Q: The target is a DUF4125 domain-containing protein from Desulfovibrio.

Target sequence: MEASKEHGTALEPDRSALTDRIVHKEWALFQEVNNMGGRADCQNSPKTFAIMRQSQFANWPNDALKFYERDLERAIEEGRNPLAEKYGYMMRRTHPAEFEGIRDQLPPITLERESLVRAIVDMHVAWEAECDRLYPHVRATGRPLRSSEDYRGTSFETYLEGELLTYGEKTLQALYRHVLEARDKGVNLAEKNLDSMVKAYGYPSVKALEEERAKKARS

Starting minibinder: EDFFFFASAFEFETEDGERFFFFLVVFSRDGRLEAGLRFIVGGKEKSFSELSDEYREKFFRKLFFL

Predicted complex (target, then binder):
């Protein structure tokens, strides 16, 4: 088995196939949402969706990807939709009284899951704050950082917490280990995700795009 | 009926001054949790299929990029 970057990440041909399968399953689940106004036959929508998701998955460890695909497969087999569940979990922060009316329709939030999710979210919130300082012009977001600011629009913290609550425990454990490793190496995973996204749009790096936009703003 | 509104709204203003926003709703139907999306363009409700590619891209970036 090779693990060389010299072969264009020949490390895992299975990894590219794995992320494609994951994105395909997520797209199918999104299309099942009742508010799509009929099935859209829009070739550009799947491409943008894929870029957004693959930019995140590009920086996940392989075991997390494998466990996450199993999570999606399990949800599908059980007739559940993790996208709907994600938005239900987000209501825990944004509409706690209303959340109590739907909590029994969601997989339960165990202490272990909540603990893992909180630890991952806290590290990502800190990394997002750093990206706001480093890349203010690339960060074209009106999204608040903290759930305390959800009244201004749903925050990054609330979105991430809601999504992670849909993940299985093996996926969360793999992501938690990955987050700790990144911290220990001084790696900002929010920065890596943003860098992957801007590269997918053809820019050399997030830093290069920030410099370009900062120059335009001075003009 | 167990309709629950998650009033998370994202608003964009184009260079032409047109306002685009969307918001999420969560509801229970037949004992299943379901989600809904509403899109408003220029003060008028649109289905997802009626959105331009530009508005769909803004929507996907806001909703699916962590």
């Amino acid at each position: 088995m090779e693990a060389s970057k010299e072969h264009g990440t020949a490390l895992e041909p299975d990894r590219s196939a794995l992320t494609d399968r994951i994105v395909h399953k997520e797209w199918a689940l999104f299309q099942e949402v009742n508010n799509m106004g009929g099935r859209a036959d829009c070739q550009n929508s799947p491409k943008t969706f894929a870029i957004m998701r693959q930019s995140q998955f590009a920086n996940w460890p392989n075991d997390a990807l494998k466990f996450y695909e199993r999570d999606l497969e399990r949800a599908i087999e059980e007739g559940r939709n993790p996208l709907a569940e994600k938005y239900g979990y987000m209501m825990r922060r944004t509409h706690p009284a209303e959340f109590e009316g739907i909590r029994d329709q969601l997989p339960p939030i165990t202490l272990e899951r909540e603990s893992l999710v909180r630890a991952i979210v806290d590290m990502h919130v800190a990394w997002e704050a750093e990206c706001d300082r480093l890349y203010p012009h690339v960060r074209a977001t009106g999204r608040p950082l903290r759930s305390s600011e959800d009244y201004r629009g749903t925050s990054f913290e609330t979105y991430l917490e809601g999504e992670l609550l849909t993940y299985g425990e093996k996926t969360l454990q793999a992501l938690y280990r990955h987050v700790l490793e990144a911290r220990d190496k001084g790696v900002n995973l929010a920065e890596k995700n943003l860098d992957s996204m801007v590269k997918a749009y053809g820019y050399p790096s997030v830093k290069a795009l920030e410099e370009e936009r900062a120059k335009k703003a001075r003009s | 009926e167990d309709f629950f509104f998650f009033a998370s709204a994202f608003e964009f203003e184009t260079e032409d001054g047109e306002r685009f926003f969307f918001f999420l709703v969560v509801f229970s139907r037949d004992g299943r949790l379901e989600a809904g999306l509403r899109f408003i363009v220029g003060g008028k409700e649109k289905s997802f299929s009626e959105l331009s590619d530009e508005y769909r891209e803004k929507f996907f970036r806001k909703l699916f990029f962590l």

A: All structures and outcomes here are computed predictions, which real binding may not follow.

Q: What do V25Y and F60L do to the binder?

A: The pair is predicted to be beneficial and becomes the template, the design that later candidates build on. On the second strand, Tyr25 hydrogen-bonds to the target's Asn34, where valine had no lasting contact. In the helix, the smaller Leu60 keeps the target's Phe30, Ser45 and Thr48 but lets go of Trp27 and Phe49. The new bond may outweigh that loss, though neither substitution is tested alone.

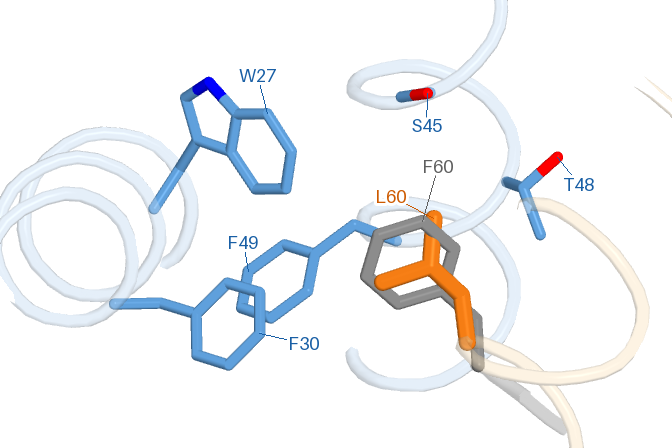
F60L beside target Trp27, Phe30 and Phe49, with the old side chain gray, the new one orange and target residues blue. Each close-up shows one of several predicted models, with close polar atoms joined by dashes; the discussion ignores those that don't recur across predictions.

Q: How about F5L with L66P?

A: The modelled interface deteriorates. Leu5, on the first strand, preserves phenylalanine's contacts with the target's Met91, Glu98 and Ile102. At the binder's tail, Pro66 keeps target Phe156 and Tyr159 while trading Leu160 for Gln56. Binder Ala7 and Phe48 also lose packing, but no single cause stands out.

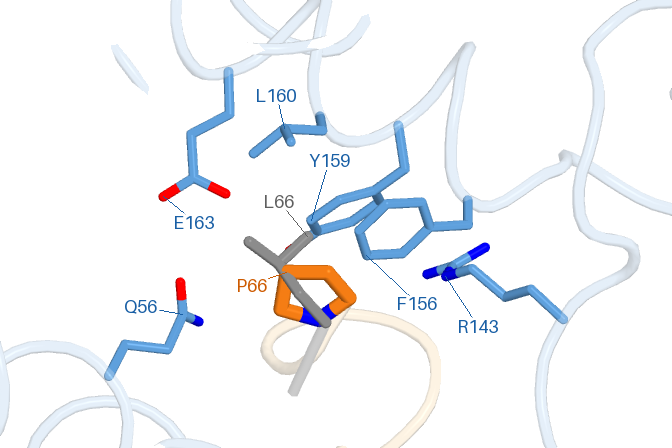
L66P near target Gln56, Phe156, Tyr159 and Leu160.

Q: And L63V with F65I?

A: This is computed to be unfavorable. The shorter Val63 in the helix no longer reaches the target's Phe30 and Tyr87. Just past the helix, Ile65 leaves the patch around target Met52, Leu194 and Met197 for Phe156, Tyr159 and Leu160, and binder Leu66 loses Tyr159. The rearranged tail may fill the hydrophobic surface less well.

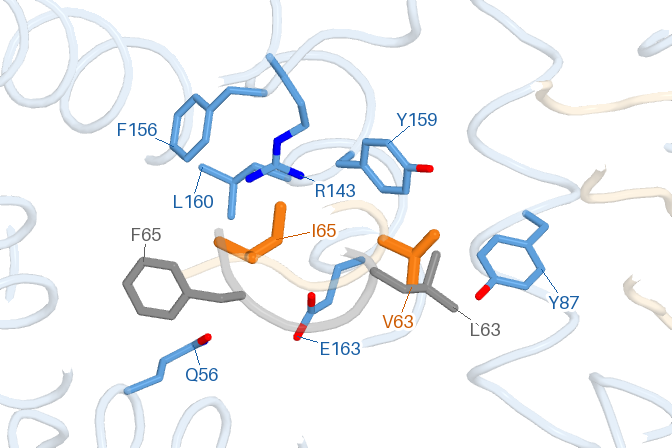
F65I and L63V with target Tyr87, Phe156, Tyr159 and Leu160.

Q: What comes of F5V and S47N?

A: They are predicted to be neutral, so the template stays. Val5 holds the target's Met91 and Glu98, exchanging Ile102 for His95. In a loop, Asn47 rests against target Asn35 and Gly37, where serine only grazed Asn35. Either both positions are tolerant or the effects cancel.

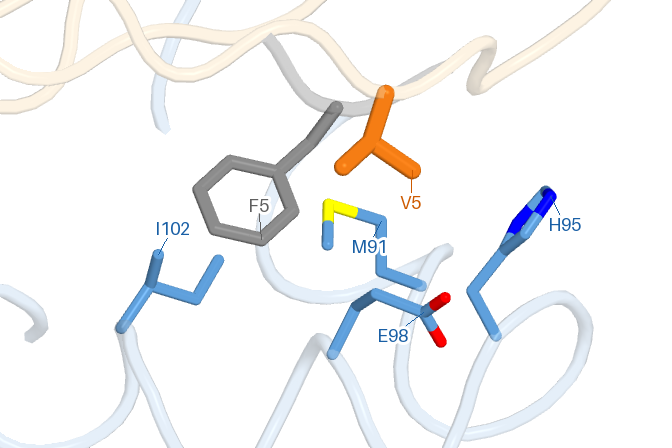
F5V among target Met91, His95, Glu98 and Ile102.

Q: What about R61M and F64H, both in the helix?

A: The predicted effect is negative. Met61 keeps the target's Met52 but swaps Tyr201 for Thr48. His64 retains target Met52 and Arg53 while losing Phe30 and Phe49, and its smaller, more polar ring is plausibly a poorer partner for those aromatics.

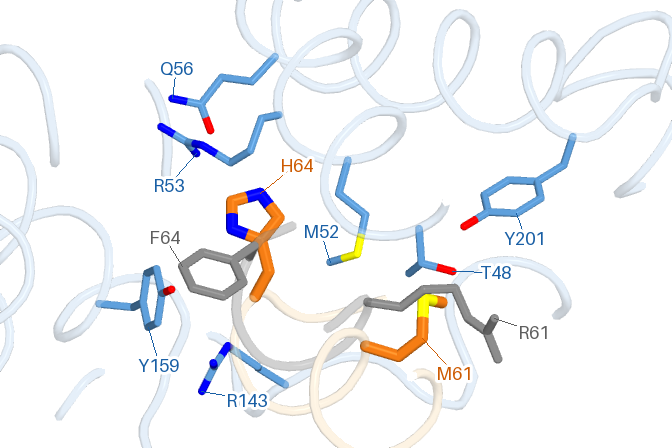
F64H and R61M near target Thr48, Met52, Arg53 and Tyr201.

Q: How do F10Y and F64I fare?

A: They are expected to reduce affinity. Tyr10, on the first strand, gives up packing on the target's Arg143 for a hydrogen bond to Thr154. Ile64 keeps all four of phenylalanine's partners and adds backbone hydrogen bonds. These contacts do not explain the decline, although binder Ala7, Leu37 and Phe48 lose packing elsewhere.

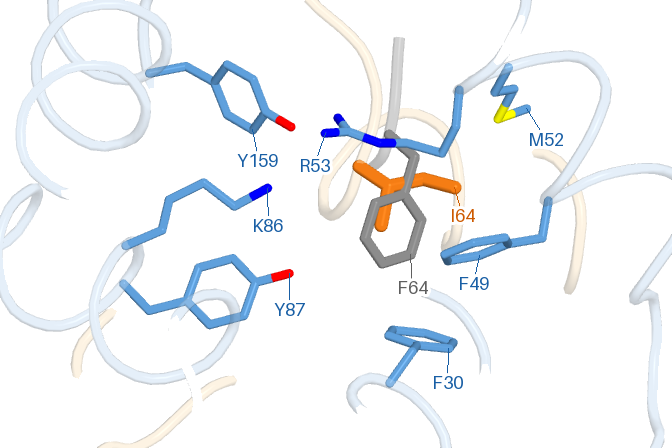
F64I with target Phe30, Phe49, Met52 and Arg53.

Q: What happens with A35S, L37Y, D53S and L63Y?

A: The modelled interface deteriorates sharply, and the binder cannot be placed reliably. In the template, third-strand Ala35 and Leu37 pair with the backbone of the target's Asn34, Leu63 lies against target Phe30 and Tyr87, and Asp53 in the helix only brushes target Asn44. Added bulk and hydroxyl groups may disturb the nonpolar contacts, but the responsible substitution is unknown.

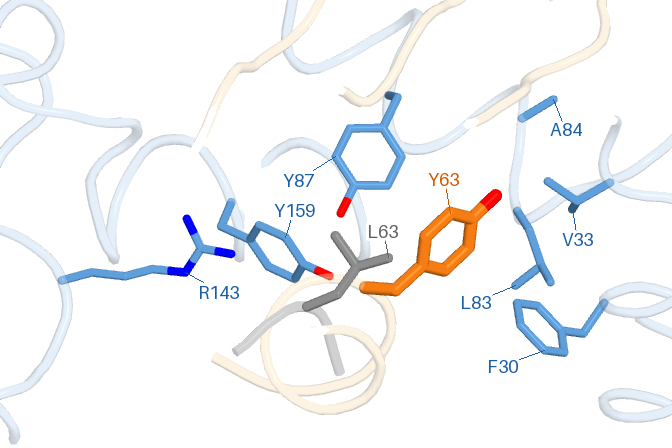
L63Y with target Phe30, Tyr87 and Tyr159.

Q: And F48H, F59R and F64Y?

A: These are predicted to be strongly deleterious, leaving no trustworthy model of the complex. Binder Phe48, in a loop, had packed against the target's Met36, while the helix's Phe59 and Phe64 both met target Phe30. Putting polar or charged groups at all three probably undermines this hydrophobic cluster.

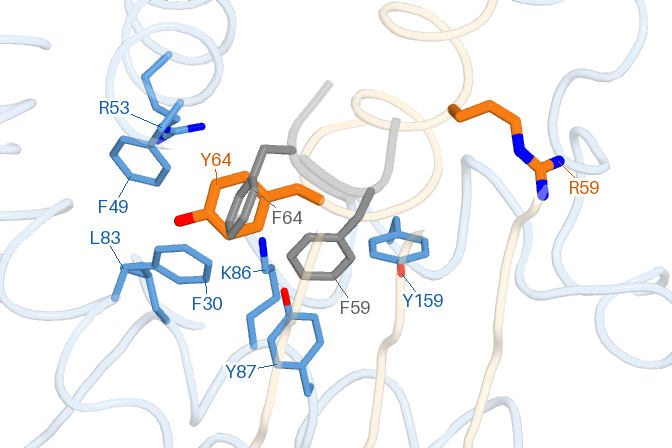
F64Y and F59R with target Phe30, Phe49 and Arg53.

Q: What do A9G, F39Q and L66M give?

A: The predicted effect is strongly negative, with no dependable placement of the binder. Its Ala9 and Phe39 hardly contacted the target, while Leu66 sat against target Phe156, Tyr159 and Leu160. Glycine and glutamine might destabilize the binder's own strands, but the contacts leave this unexplained.

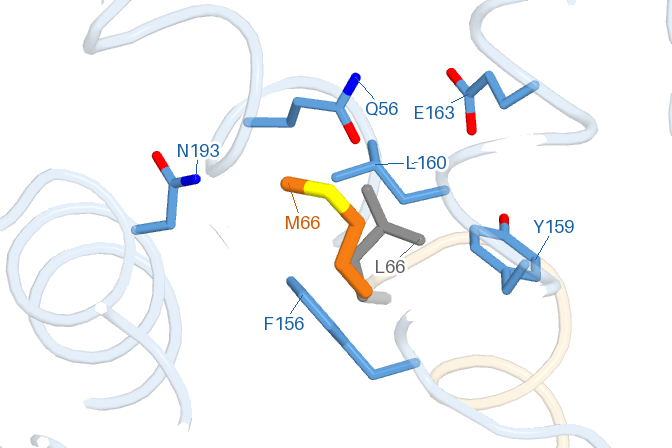
L66M near target Phe156, Tyr159 and Leu160.

Q: How about R29S, A35L and L37D?

A: This candidate is computed to be unfavorable. Binder position 29, on the second strand, makes no persistent contact either way. Leu35 extends from the target's Ala84 to Phe30, Val33 and Tyr87, but Asp37 abandons target Phe30 and Val33, and both positions lose their backbone pairing with Asn34. A carboxylate likely suits this nonpolar spot poorly.

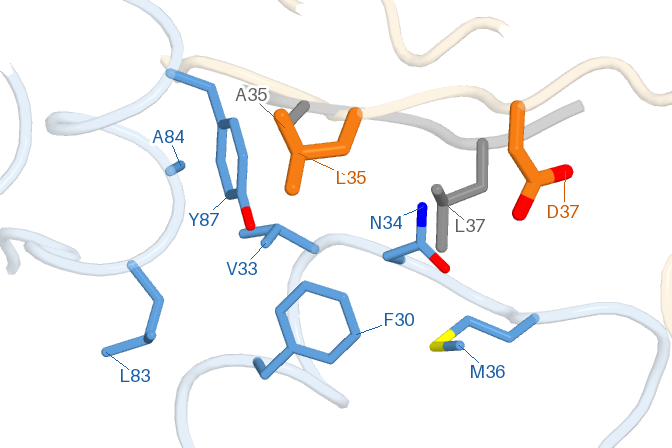
A35L and L37D with target Phe30, Val33, Asn34 and Tyr87.

Q: What about S8D, E34R and A35L?

A: The modelled interface improves, and this becomes the template. On the first strand, Asp8 keeps serine's hydrogen bond to the target's Thr154 and adds a salt bridge to Arg143. Arg34 bonds to the backbone of target Gly79, where glutamate merely skimmed Ala84. With Leu37 still in place, Leu35 covers target Val33, Leu83, Ala84 and Tyr87 while preserving the Asn34 pairing. Any of the three could contribute.

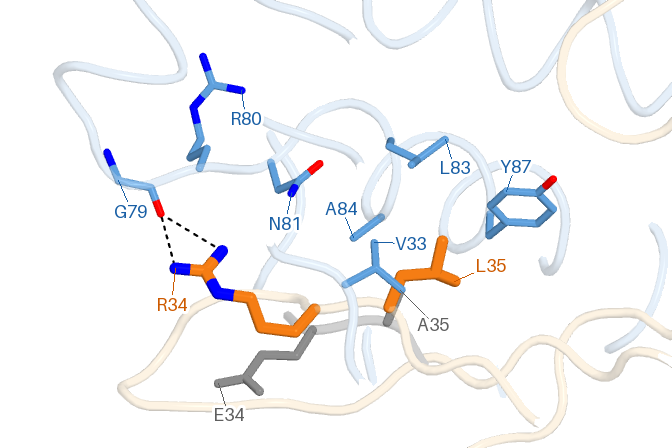
A35L and E34R with target Val33, Gly79, Leu83, Ala84 and Tyr87.

Q: And D8H, L37S and F64M?

A: Together they are predicted to be deleterious. His8 still bonds to the target's Thr154 but forfeits the Arg143 salt bridge. Ser37 retains the backbone pairing without covering target Phe30 and Val33, and Met64 loses target Phe30 and Met52. Backbone bonds apparently cannot make up for these combined losses.

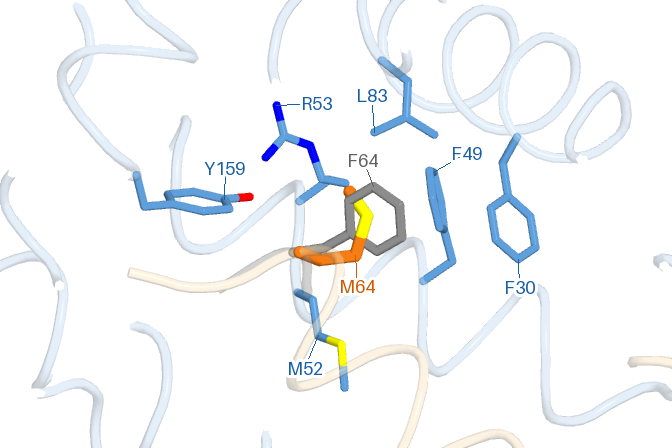
F64M among target Phe30, Phe49, Met52 and Arg53.

Q: What follows from R32E, L35I and L37I on the third strand?

A: Affinity is expected to fall. Glu32 loses arginine's hydrogen bond to the backbone of the target's Glu78, a carbonyl that glutamate cannot normally donate to. Both isoleucines still find hydrophobic partners, but neither pairs with the backbone of target Asn34. Branching close to the main chain may shift the strand.

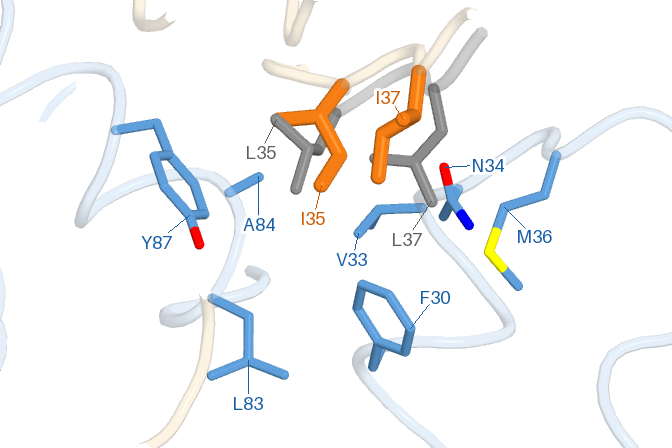
L35I and L37I with target Phe30, Val33, Asn34 and Tyr87.

Q: How do F5L, F65V and L66P fare?

A: The predicted effect is positive, giving a new template. Leu5 keeps the target's Met91 and Glu98 but loses Ile102. Val65 holds target Met52 and Met197, trades Asn193 and Leu194 for Gln56, and adds a backbone bond to Tyr159. Pro66 packs against target Phe156 and Tyr159, releasing Leu160. Binder Asp8 loses its salt bridge.

F5L and L66P were unfavorable together earlier, so a compact valine may help the proline tail settle. The template has also changed since then, so the credit is uncertain.

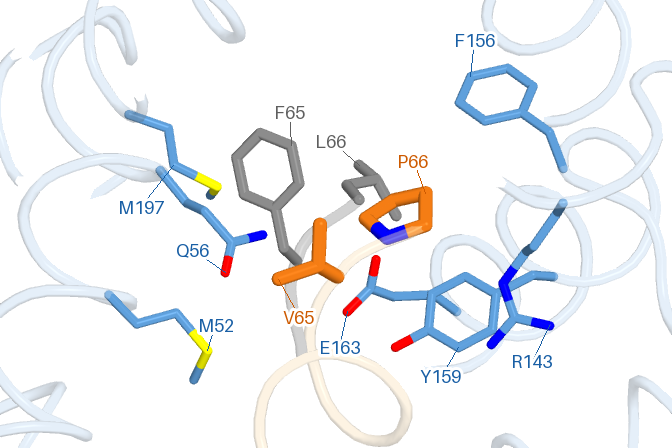
F65V and L66P with target Met52, Gln56, Phe156, Tyr159 and Met197.

Q: What do F3K, L24I, G36A and K62E do?

A: They are computed to be favorable and are carried forward. In the helix, Glu62 turns lysine's like-charge encounter with the target's Arg143 into a salt bridge, keeping the backbone bond. Near the binder's N-terminus, Lys3 gives up target Ile102 and Gln105. On the strands, Ile24 stays against target Tyr87, and Ala36 makes no lasting contact where glycine grazed target Met36. The charge reversal is the likeliest contributor, though it is not isolated.

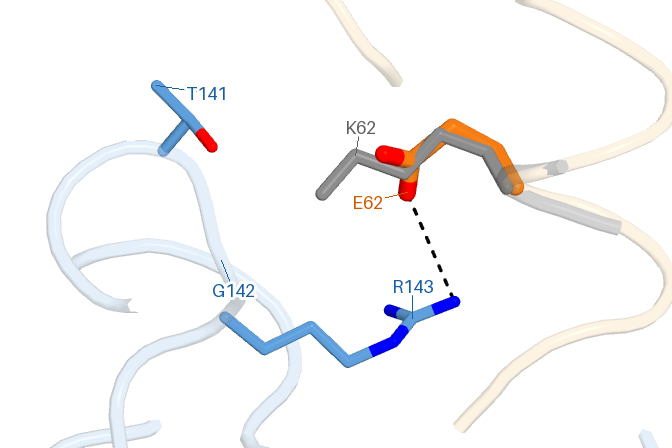
K62E beside target Thr141, Gly142 and Arg143.

Q: Which design is best overall, and what does this target want?

A: That last candidate is best, with a confidently modelled interface predicted to be far more favorable than the starting one.

Final sequence: EDKFLFADAFEFETEDGERFFFFIYVFSRDGRLRLALRFIVGGKEKSFSELSDEYREKFLRELFVP

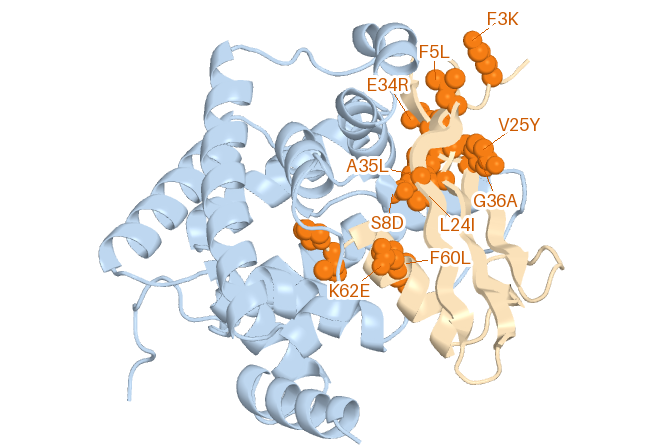
The whole final complex, with the target pale blue, the binder pale orange and side chains that differ from the start as orange spheres.

The predictions favor a hydrophobic core: binder Phe48, Phe59, Leu60, Leu63 and Phe64 around the target's Phe30, and leucines at 35 and 37 against target Val33, with Leu35 also reaching Tyr87. A compact Val65 and Pro66 suit the surface around target Met52, Phe156 and Tyr159, while binder position 5 appears to tolerate smaller nonpolar side chains.

Among polar contacts, they favor glutamate at binder position 62 facing the target's Arg143, a hydrogen-bonding side chain at 8 for target Thr154, and arginines at 32 and 34 for the backbone of target Glu78 and Gly79.

Avoid replacing binder Leu37, Leu63 or Phe64, especially with polar residues. Every candidate that alters one of them is predicted to be worse, though always alongside other substitutions.